Changes to a minibinder against an EfeO-type cupredoxin-like protein

The target is an EfeO-type cupredoxin-like domain-containing protein from Alphaproteobacteria.

Target sequence: MLLSGAAVLAGGPLARAHNGTVHVAIENLAFVPTEVEVRVGETIEWTNNDRFAHTATVKGGWEVTIPPGTKATRVVTANDSVNYYCRFHPNMKGRIVTTA

Starting binder sequence: DKKDEAQMKKMLESNLENAEAGEEDADYAVVIKFTQKQAKKIKMSKEVKKLYRKTLKALQKMDRIQKANQ

Computed backbone of the complex, before any changes:
Amino acid sequence: MLLSGAAVLAGGPLARAHNGTVHVAIENLAFVPTEVEVRVGETIEWTNNDRFAHTATVKGGWEVTIPPGTKATRVVTANDSVNYYCRFHPNMKGRIVTTA
Amino acid sequence: DKKDEAQMKKMLESNLENAEAGEEDADYAVVIKFTQKQAKKIKMSKEVKKLYRKTLKALQKMDRIQKANQ
């Protein structure tokens, strides 16, 4: 008996993973979407469509650098929700809502 | 080119807004260095050069305040 893989999607307007990866675009000095929902063990992939380098930085925590025109990833390892920002453009803010 | 200058202008406007709001979590030294580095790569009109100078002045003020609080 094959059971179709039913993704248990948390309700609400938050962007969620597709095949274990949540996608965030960087365009015009913004993270799109601003807020994403992830589970521990899933991957966040940033795609930098700007001509500037950007970062996803959690103050006192981790940082991912995303060169212009590239992608970068991070596997979610902590079960906590965090705010992040770009160190080069501090008004660029995002949020990761982590669920178990 | 024109896309590069337009993005530079948007970056300067954003960084100026951040500095005028007094965002305390920003590392203004990093923002200044990045902004100056990009300005060397991008040909700017007279209007954007004025914005650049204004933005740097505001960022440098916040850098001094931030360093004084360390």

Every structure described here, and every effect on binding, comes from computation rather than experiment.

1. With tryptophan in place of Ala26, in the loop between the binder's first two helices, the mutant ranks worse than the starting design. Alanine rests against target Pro90, and tryptophan keeps that contact while also reaching target Asn91. Binder Lys10 gains a hydrogen bond to the backbone of target Asn28, but binder Ser14 loses its backbone hydrogen bond to Asn91 and binder Asn18 comes away from Pro90. The bulky ring may be crowding helix 1 off this part of the target. The starting design remains the running best.

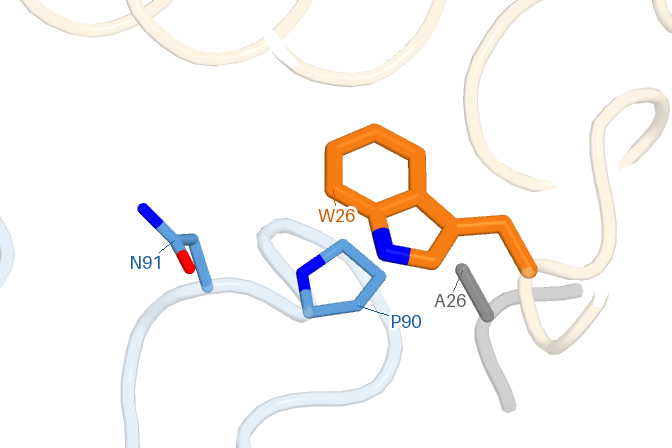
Tryptophan (orange) in place of binder Ala26 (gray), with target Pro90 and Asn91 in blue. Here and below, any dashes link polar atoms that lie close in one sampled model; the discussion ignores those that don't recur across predictions.

2. Lysine in place of Phe34, on the binder's helix 2, is predicted to be severely damaging. The phenylalanine sits among the rings of target Phe52, Phe88 and His89, whereas the lysine mutant cannot be placed on the target with any confidence. A flexible, charged side chain is probably a poor substitute for a flat, nonpolar ring in these aromatic surroundings. Phe34 stays.

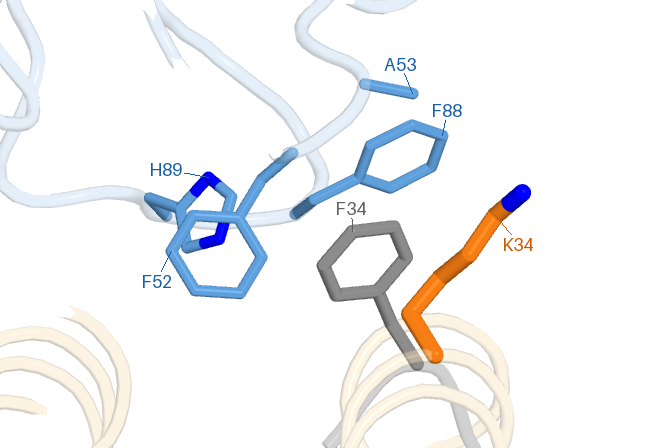
Lysine in place of binder Phe34, shown with target Phe52, Ala53, Phe88 and His89.

3. Threonine in place of Glu23, in the loop after the binder's helix 1, is expected to help. Glutamate forms a salt bridge with target Lys93, while the shorter, neutral threonine only grazes Lys93 and target Asn91. Nearby, binder Asp25 now lies against target Tyr85 and makes a backbone hydrogen bond to it, though binder Asn18 loses its packing against Asn91. The loop may settle in a way that is worth more than the salt bridge, since charge pairs often contribute little when water competes for them. This mutant becomes the running best.

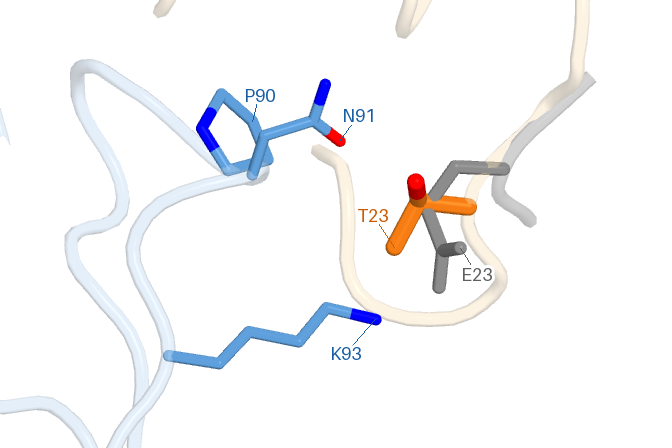
Threonine in place of binder Glu23, shown with target Pro90, Asn91 and Lys93.

4. Tyrosine in place of Phe34, on the binder's helix 2, is predicted to be tolerated, ranking about level with the running best. Phenylalanine touches target Phe52, Ala53, Phe88 and His89, and tyrosine retains only Phe88. Target Arg51 also loses its salt bridge with binder Asp1 and the hydrogen bond between its backbone and binder Gln7. The contacts do not explain why these losses cost so little. Set beside the lysine mutant, the result suggests that an aromatic ring is the main requirement here. The change is not kept.

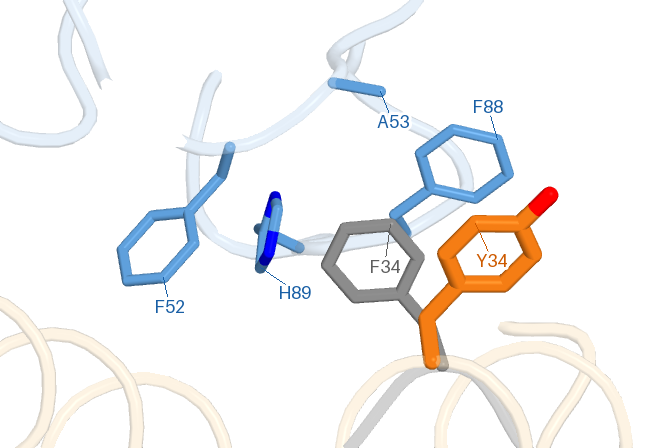
Tyrosine in place of binder Phe34, shown with target Phe52, Ala53, Phe88 and His89.

5. The mutant with proline in place of Ala26, in the binder's loop, ranks far worse than the running best. Proline still meets target Pro90, but helix 1 loosens: binder Gln7 loses its hydrogen bond to the backbone of target Arg51, Ser14 its backbone hydrogen bond to target Asn91, and Asn18 its contact with Pro90. New contacts from binder Lys10 to target Asn28 and from binder Ile42 to target Phe52 do not compensate. Proline restricts the backbone, so it may reshape the loop and shift the neighboring helix. Ala26 is retained.

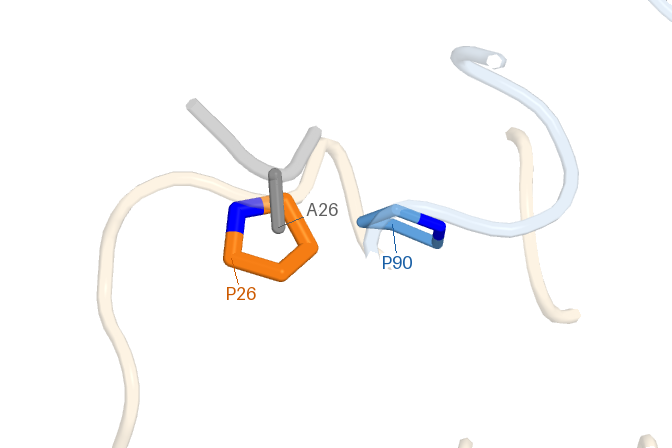
Proline in place of binder Ala26, shown with target Pro90.

6. Glutamine in place of Lys10, on the binder's helix 1, leaves the ranking essentially unchanged. Both side chains lie along target Asn28 and Leu29, and glutamine adds a hydrogen bond to the Asn28 backbone. The positive charge appears dispensable, and the new bond may do little more than replace one with water. The running best keeps Lys10.

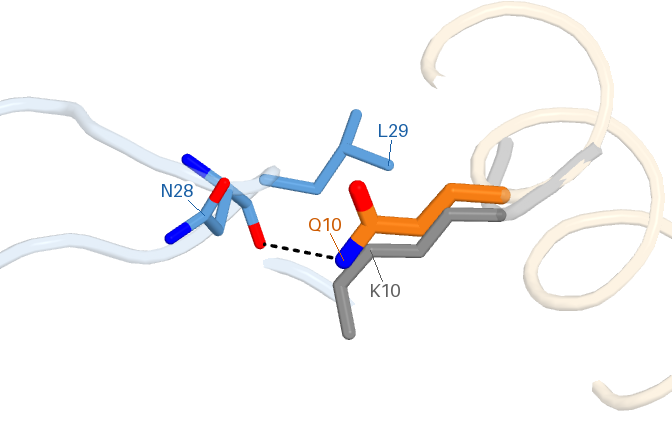
Glutamine in place of binder Lys10, shown with target Asn28 and Leu29.

7. Leucine in place of Gln7, on the binder's helix 1, is expected neither to help nor to hurt. Glutamine hydrogen-bonds to target Asp50 and the backbone of target Arg51 while leaning on target Phe52. Leucine cannot make those bonds and instead fits against target Leu29, Asp50 and Phe52. Binder Met8 and Ile42 also close in on Phe52, and binder Lys10 bonds to the backbone of target Asn28. Polar bonding and nonpolar packing seem to trade about evenly on this mixed surface. Gln7 stays.

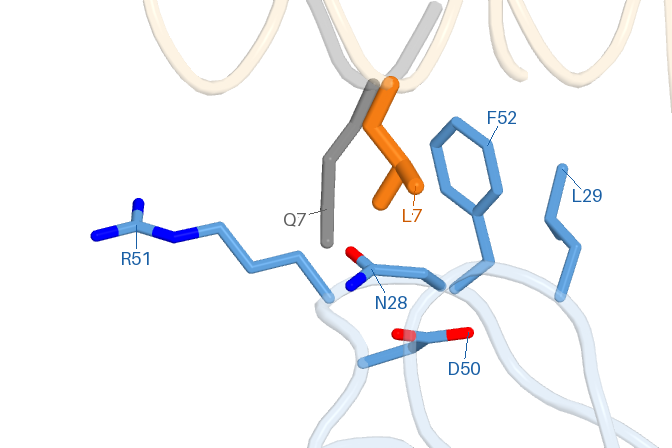
Leucine in place of binder Gln7, shown with target Asn28, Leu29, Asp50, Arg51 and Phe52.

8. With leucine in place of Glu17, on the binder's helix 1, the design ranks worse. Either residue only brushes target Asn91, and the visible loss lies elsewhere, in the packing of binder Asp25 against target Tyr85. An indirect effect on the loop is possible, but the contacts at position 17 offer no explanation. The change is dropped.

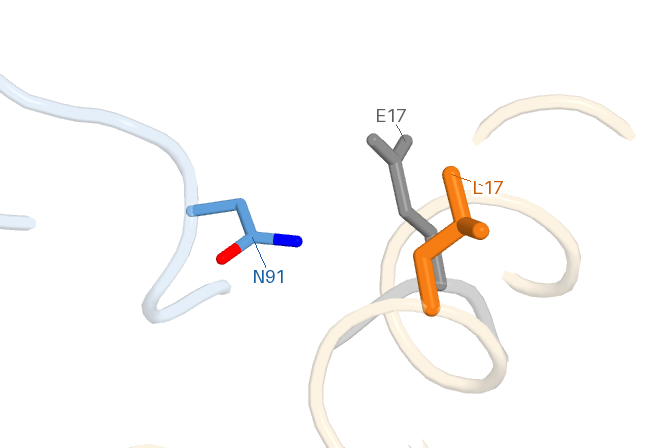
Leucine in place of binder Glu17, shown with target Asn91.

9. Glutamine in place of Met11, on the binder's helix 1, is predicted to be advantageous. Methionine nestles against target Leu29, Phe52 and His89. Glutamine, of similar length, preserves that packing and uses its amide to hydrogen-bond to His89. Along the same helix, binder Asn15 gains a hydrogen bond to the backbone of target Phe88, and binder Gln7 and Asn18 settle against target Arg51 and Asn91 respectively. Binder Asp25 loses its packing against target Tyr85, so that contact is evidently not essential. The gain plausibly comes from giving the histidine a polar partner while still filling the space. The running best now carries Gln11 and Thr23.

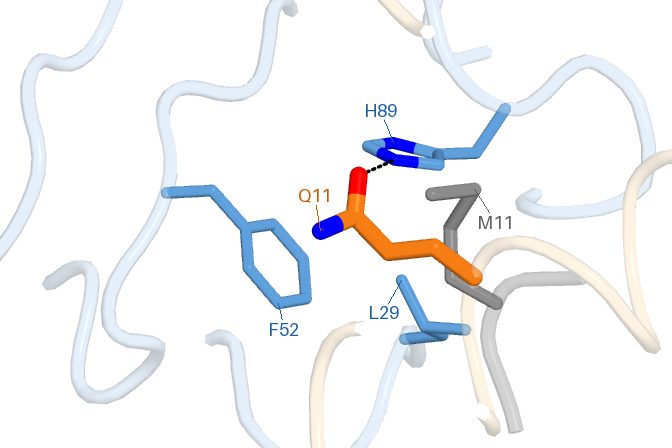
Glutamine in place of binder Met11, shown with target Leu29, Phe52 and His89.

10. Proline in place of Asp1, at the binder's N-terminus, is expected to hurt. Aspartate forms a salt bridge with target Arg51, whereas proline has no acidic group and makes no lasting contact with the target. Losing the charge pair is the simplest explanation, although the Tyr34 mutant loses it too without a clear penalty. Asp1 is kept.

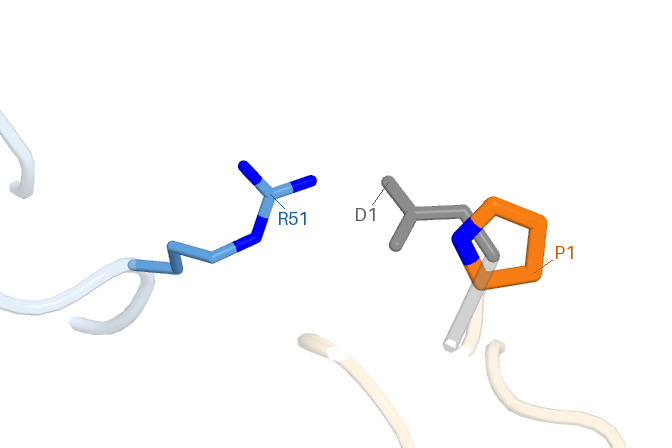
Proline in place of binder Asp1, shown with target Arg51.

11. The mutant with valine in place of Asn18, on the binder's helix 1, ranks better than the running best. Asparagine lies against target Pro90 and Asn91 and hydrogen-bonds to the Asn91 backbone. Valine gives up the bond but stays in contact with both residues. A compact nonpolar side chain probably suits the proline ring, and it costs less to remove from water than an amide does. Val18 joins Gln11 and Thr23 in the running best.

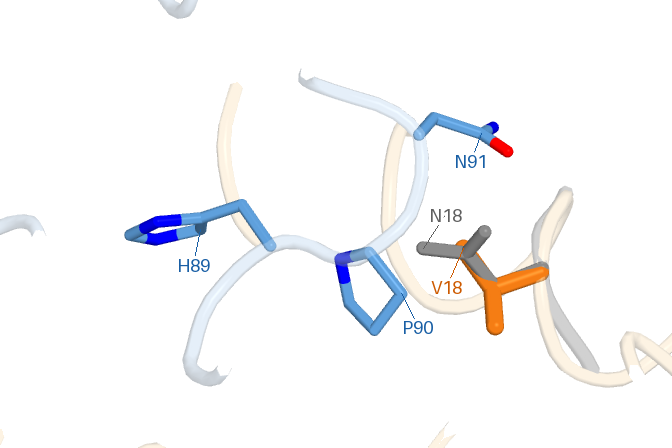
Valine in place of binder Asn18, shown with target His89, Pro90 and Asn91.

12. Isoleucine in place of Glu17, on the binder's helix 1, is predicted to be tolerated but brings no gain. Like glutamate, it makes only glancing contact with target Asn91, so there seems to be little for a nonpolar side chain to cover. The contacts do not show why isoleucine is neutral where leucine ranks worse, and the two are tested on different versions of the binder. Glu17 remains.

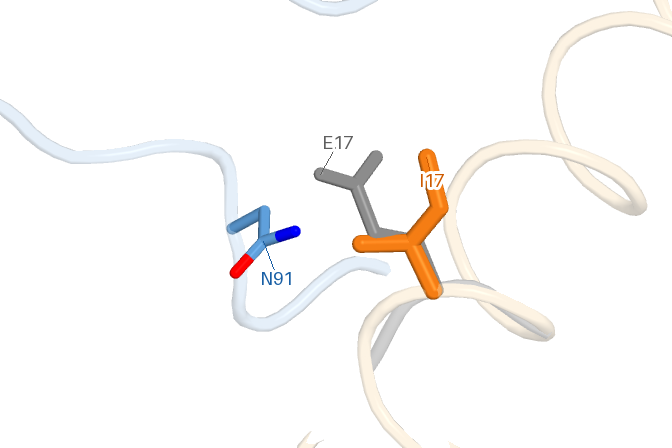
Isoleucine in place of binder Glu17, shown with target Asn91.

13. Glycine in place of Ala26, in the binder's loop, is expected to hurt badly. Alanine's methyl group rests on target Pro90, and without it no reliable arrangement of the complex emerges. Glycine both removes that side chain and frees the backbone. Together with the tryptophan and proline mutants, this suggests that the position needs a small side chain on a backbone that is neither locked nor unusually loose. The running best is unchanged.

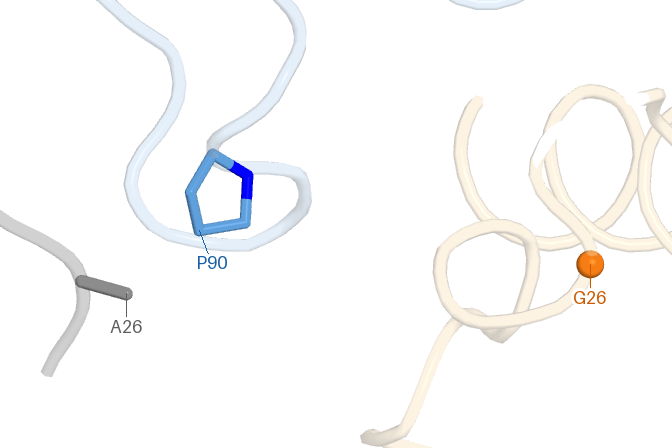
Glycine in place of binder Ala26, with the mutant overlaid on the earlier design's pose and shown with target Pro90.

14. With tyrosine in place of Gln11, on the binder's helix 1, the mutant ranks far worse. Glutamine touches target Leu29 and Phe52 and hydrogen-bonds to target His89. Tyrosine gives up those interactions, lying against His89 and bonding to the backbone of target Phe88 instead, while binder Phe34 loses contact with His89. Binder Gln7 picks up target Asp50 and binder Met8 reaches Phe52, but these gains fall short. The ring is probably too large and rigid for a space that accommodates methionine or glutamine. Gln11 stays.

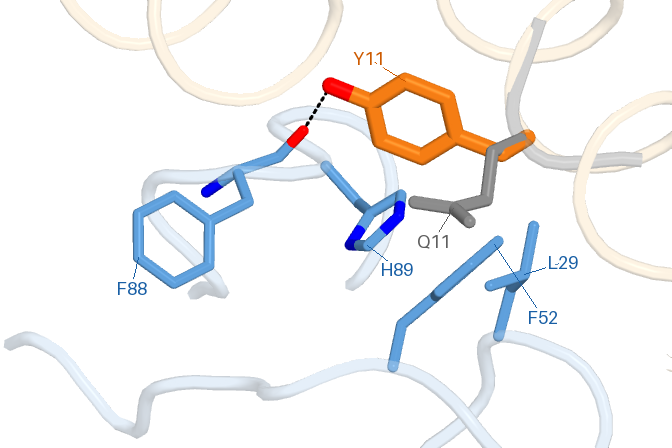
Tyrosine in place of binder Gln11, shown with target Leu29, Phe52, Phe88 and His89.

15. Glutamate in place of Asp27, in the loop before the binder's helix 2, ranks about the same as the running best. Aspartate has no persistent contact with the target, while the longer glutamate reaches target Arg87 and forms a salt bridge. The cost of ordering and partly desolvating two flexible, charged side chains may cancel their attraction. The change is not carried forward.

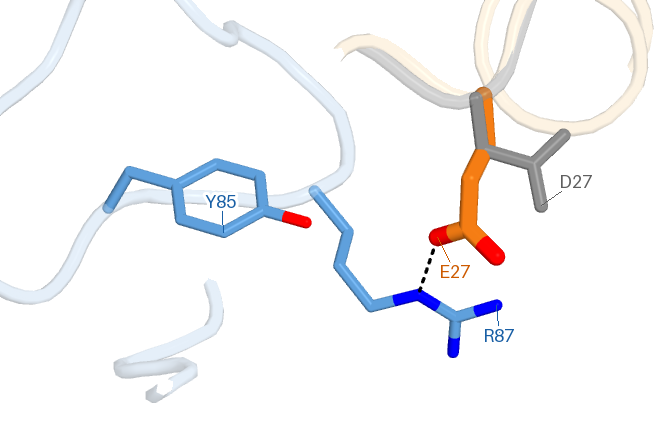
Glutamate in place of binder Asp27, shown with target Tyr85 and Arg87.

16. Glutamate in place of Asp4, near the start of the binder's helix 1, is predicted to be neutral. Aspartate both lies against target Arg51 and forms a salt bridge with it, whereas glutamate keeps only the packing. A negative charge near the arginine may be enough, especially as binder Asp1 still pairs with it. Asp4 is retained.

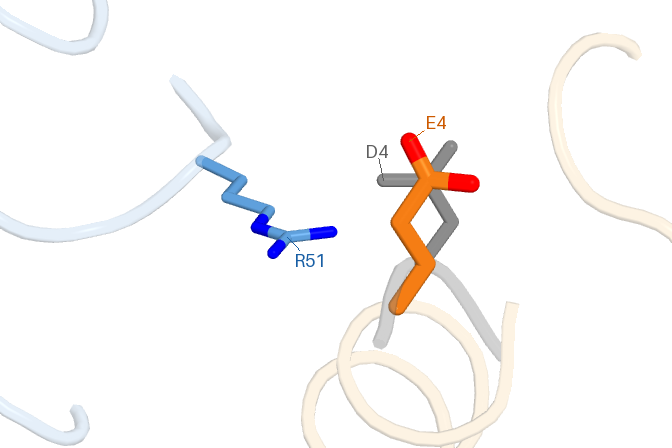
Glutamate in place of binder Asp4, shown with target Arg51.

The best design overall is mutant 11, which carries glutamine in place of Met11, valine in place of Asn18 and threonine in place of Glu23. It ranks far better than the starting design, and its interface is predicted with confidence.

Final binder sequence: DKKDEAQMKKQLESNLEVAEAGTEDADYAVVIKFTQKQAKKIKMSKEVKKLYRKTLKALQKMDRIQKANQ

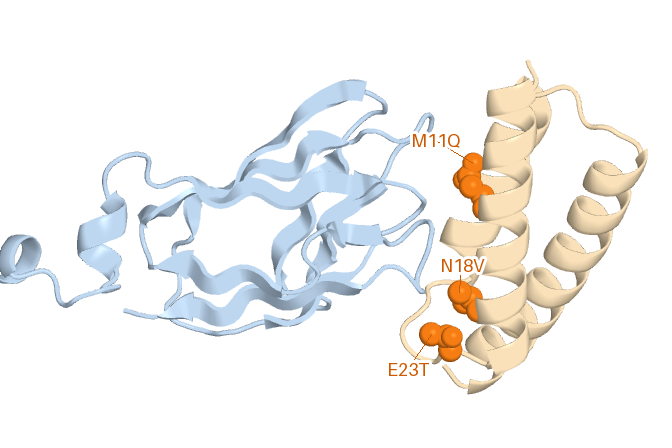
The whole final complex, with the target in pale blue, the binder in pale orange and the changed side chains Gln11, Val18 and Thr23 as orange spheres.

The predictions favor a binder that fits closely around the target loop from Phe88 to Asn91 and the neighboring Leu29 and Phe52. Binder position 34 needs an aromatic ring against target Phe88, either phenylalanine or tyrosine. Position 11 does best with glutamine, slim enough to fit beside target Leu29 and Phe52 and able to hydrogen-bond to His89, while binder Asn15 bonds to the Phe88 backbone. Around target Pro90, compact nonpolar side chains are preferred: alanine at binder position 26 and valine at 18. Binder Val31 also touches Pro90, and Val30 lies against target Arg87 and Phe88, though neither valine is varied here.

Toward the edges, the predictions favor keeping acidic residues at binder positions 1 and 4 near target Arg51, and threonine over glutamate at position 23. Binder Asp25 pairs with target Lys59, but its contribution is untested. Positions 7, 10 and 27 each accept the alternative tried, without gain. The changes most to avoid are lysine at 34, tyrosine at 11 and proline or glycine at 26, followed by tryptophan at 26, proline at 1 and leucine at 17. An added hydrogen bond or salt bridge does not by itself improve predicted binding, which appears to depend more on side chains of suitable size and character around target His89 and Pro90.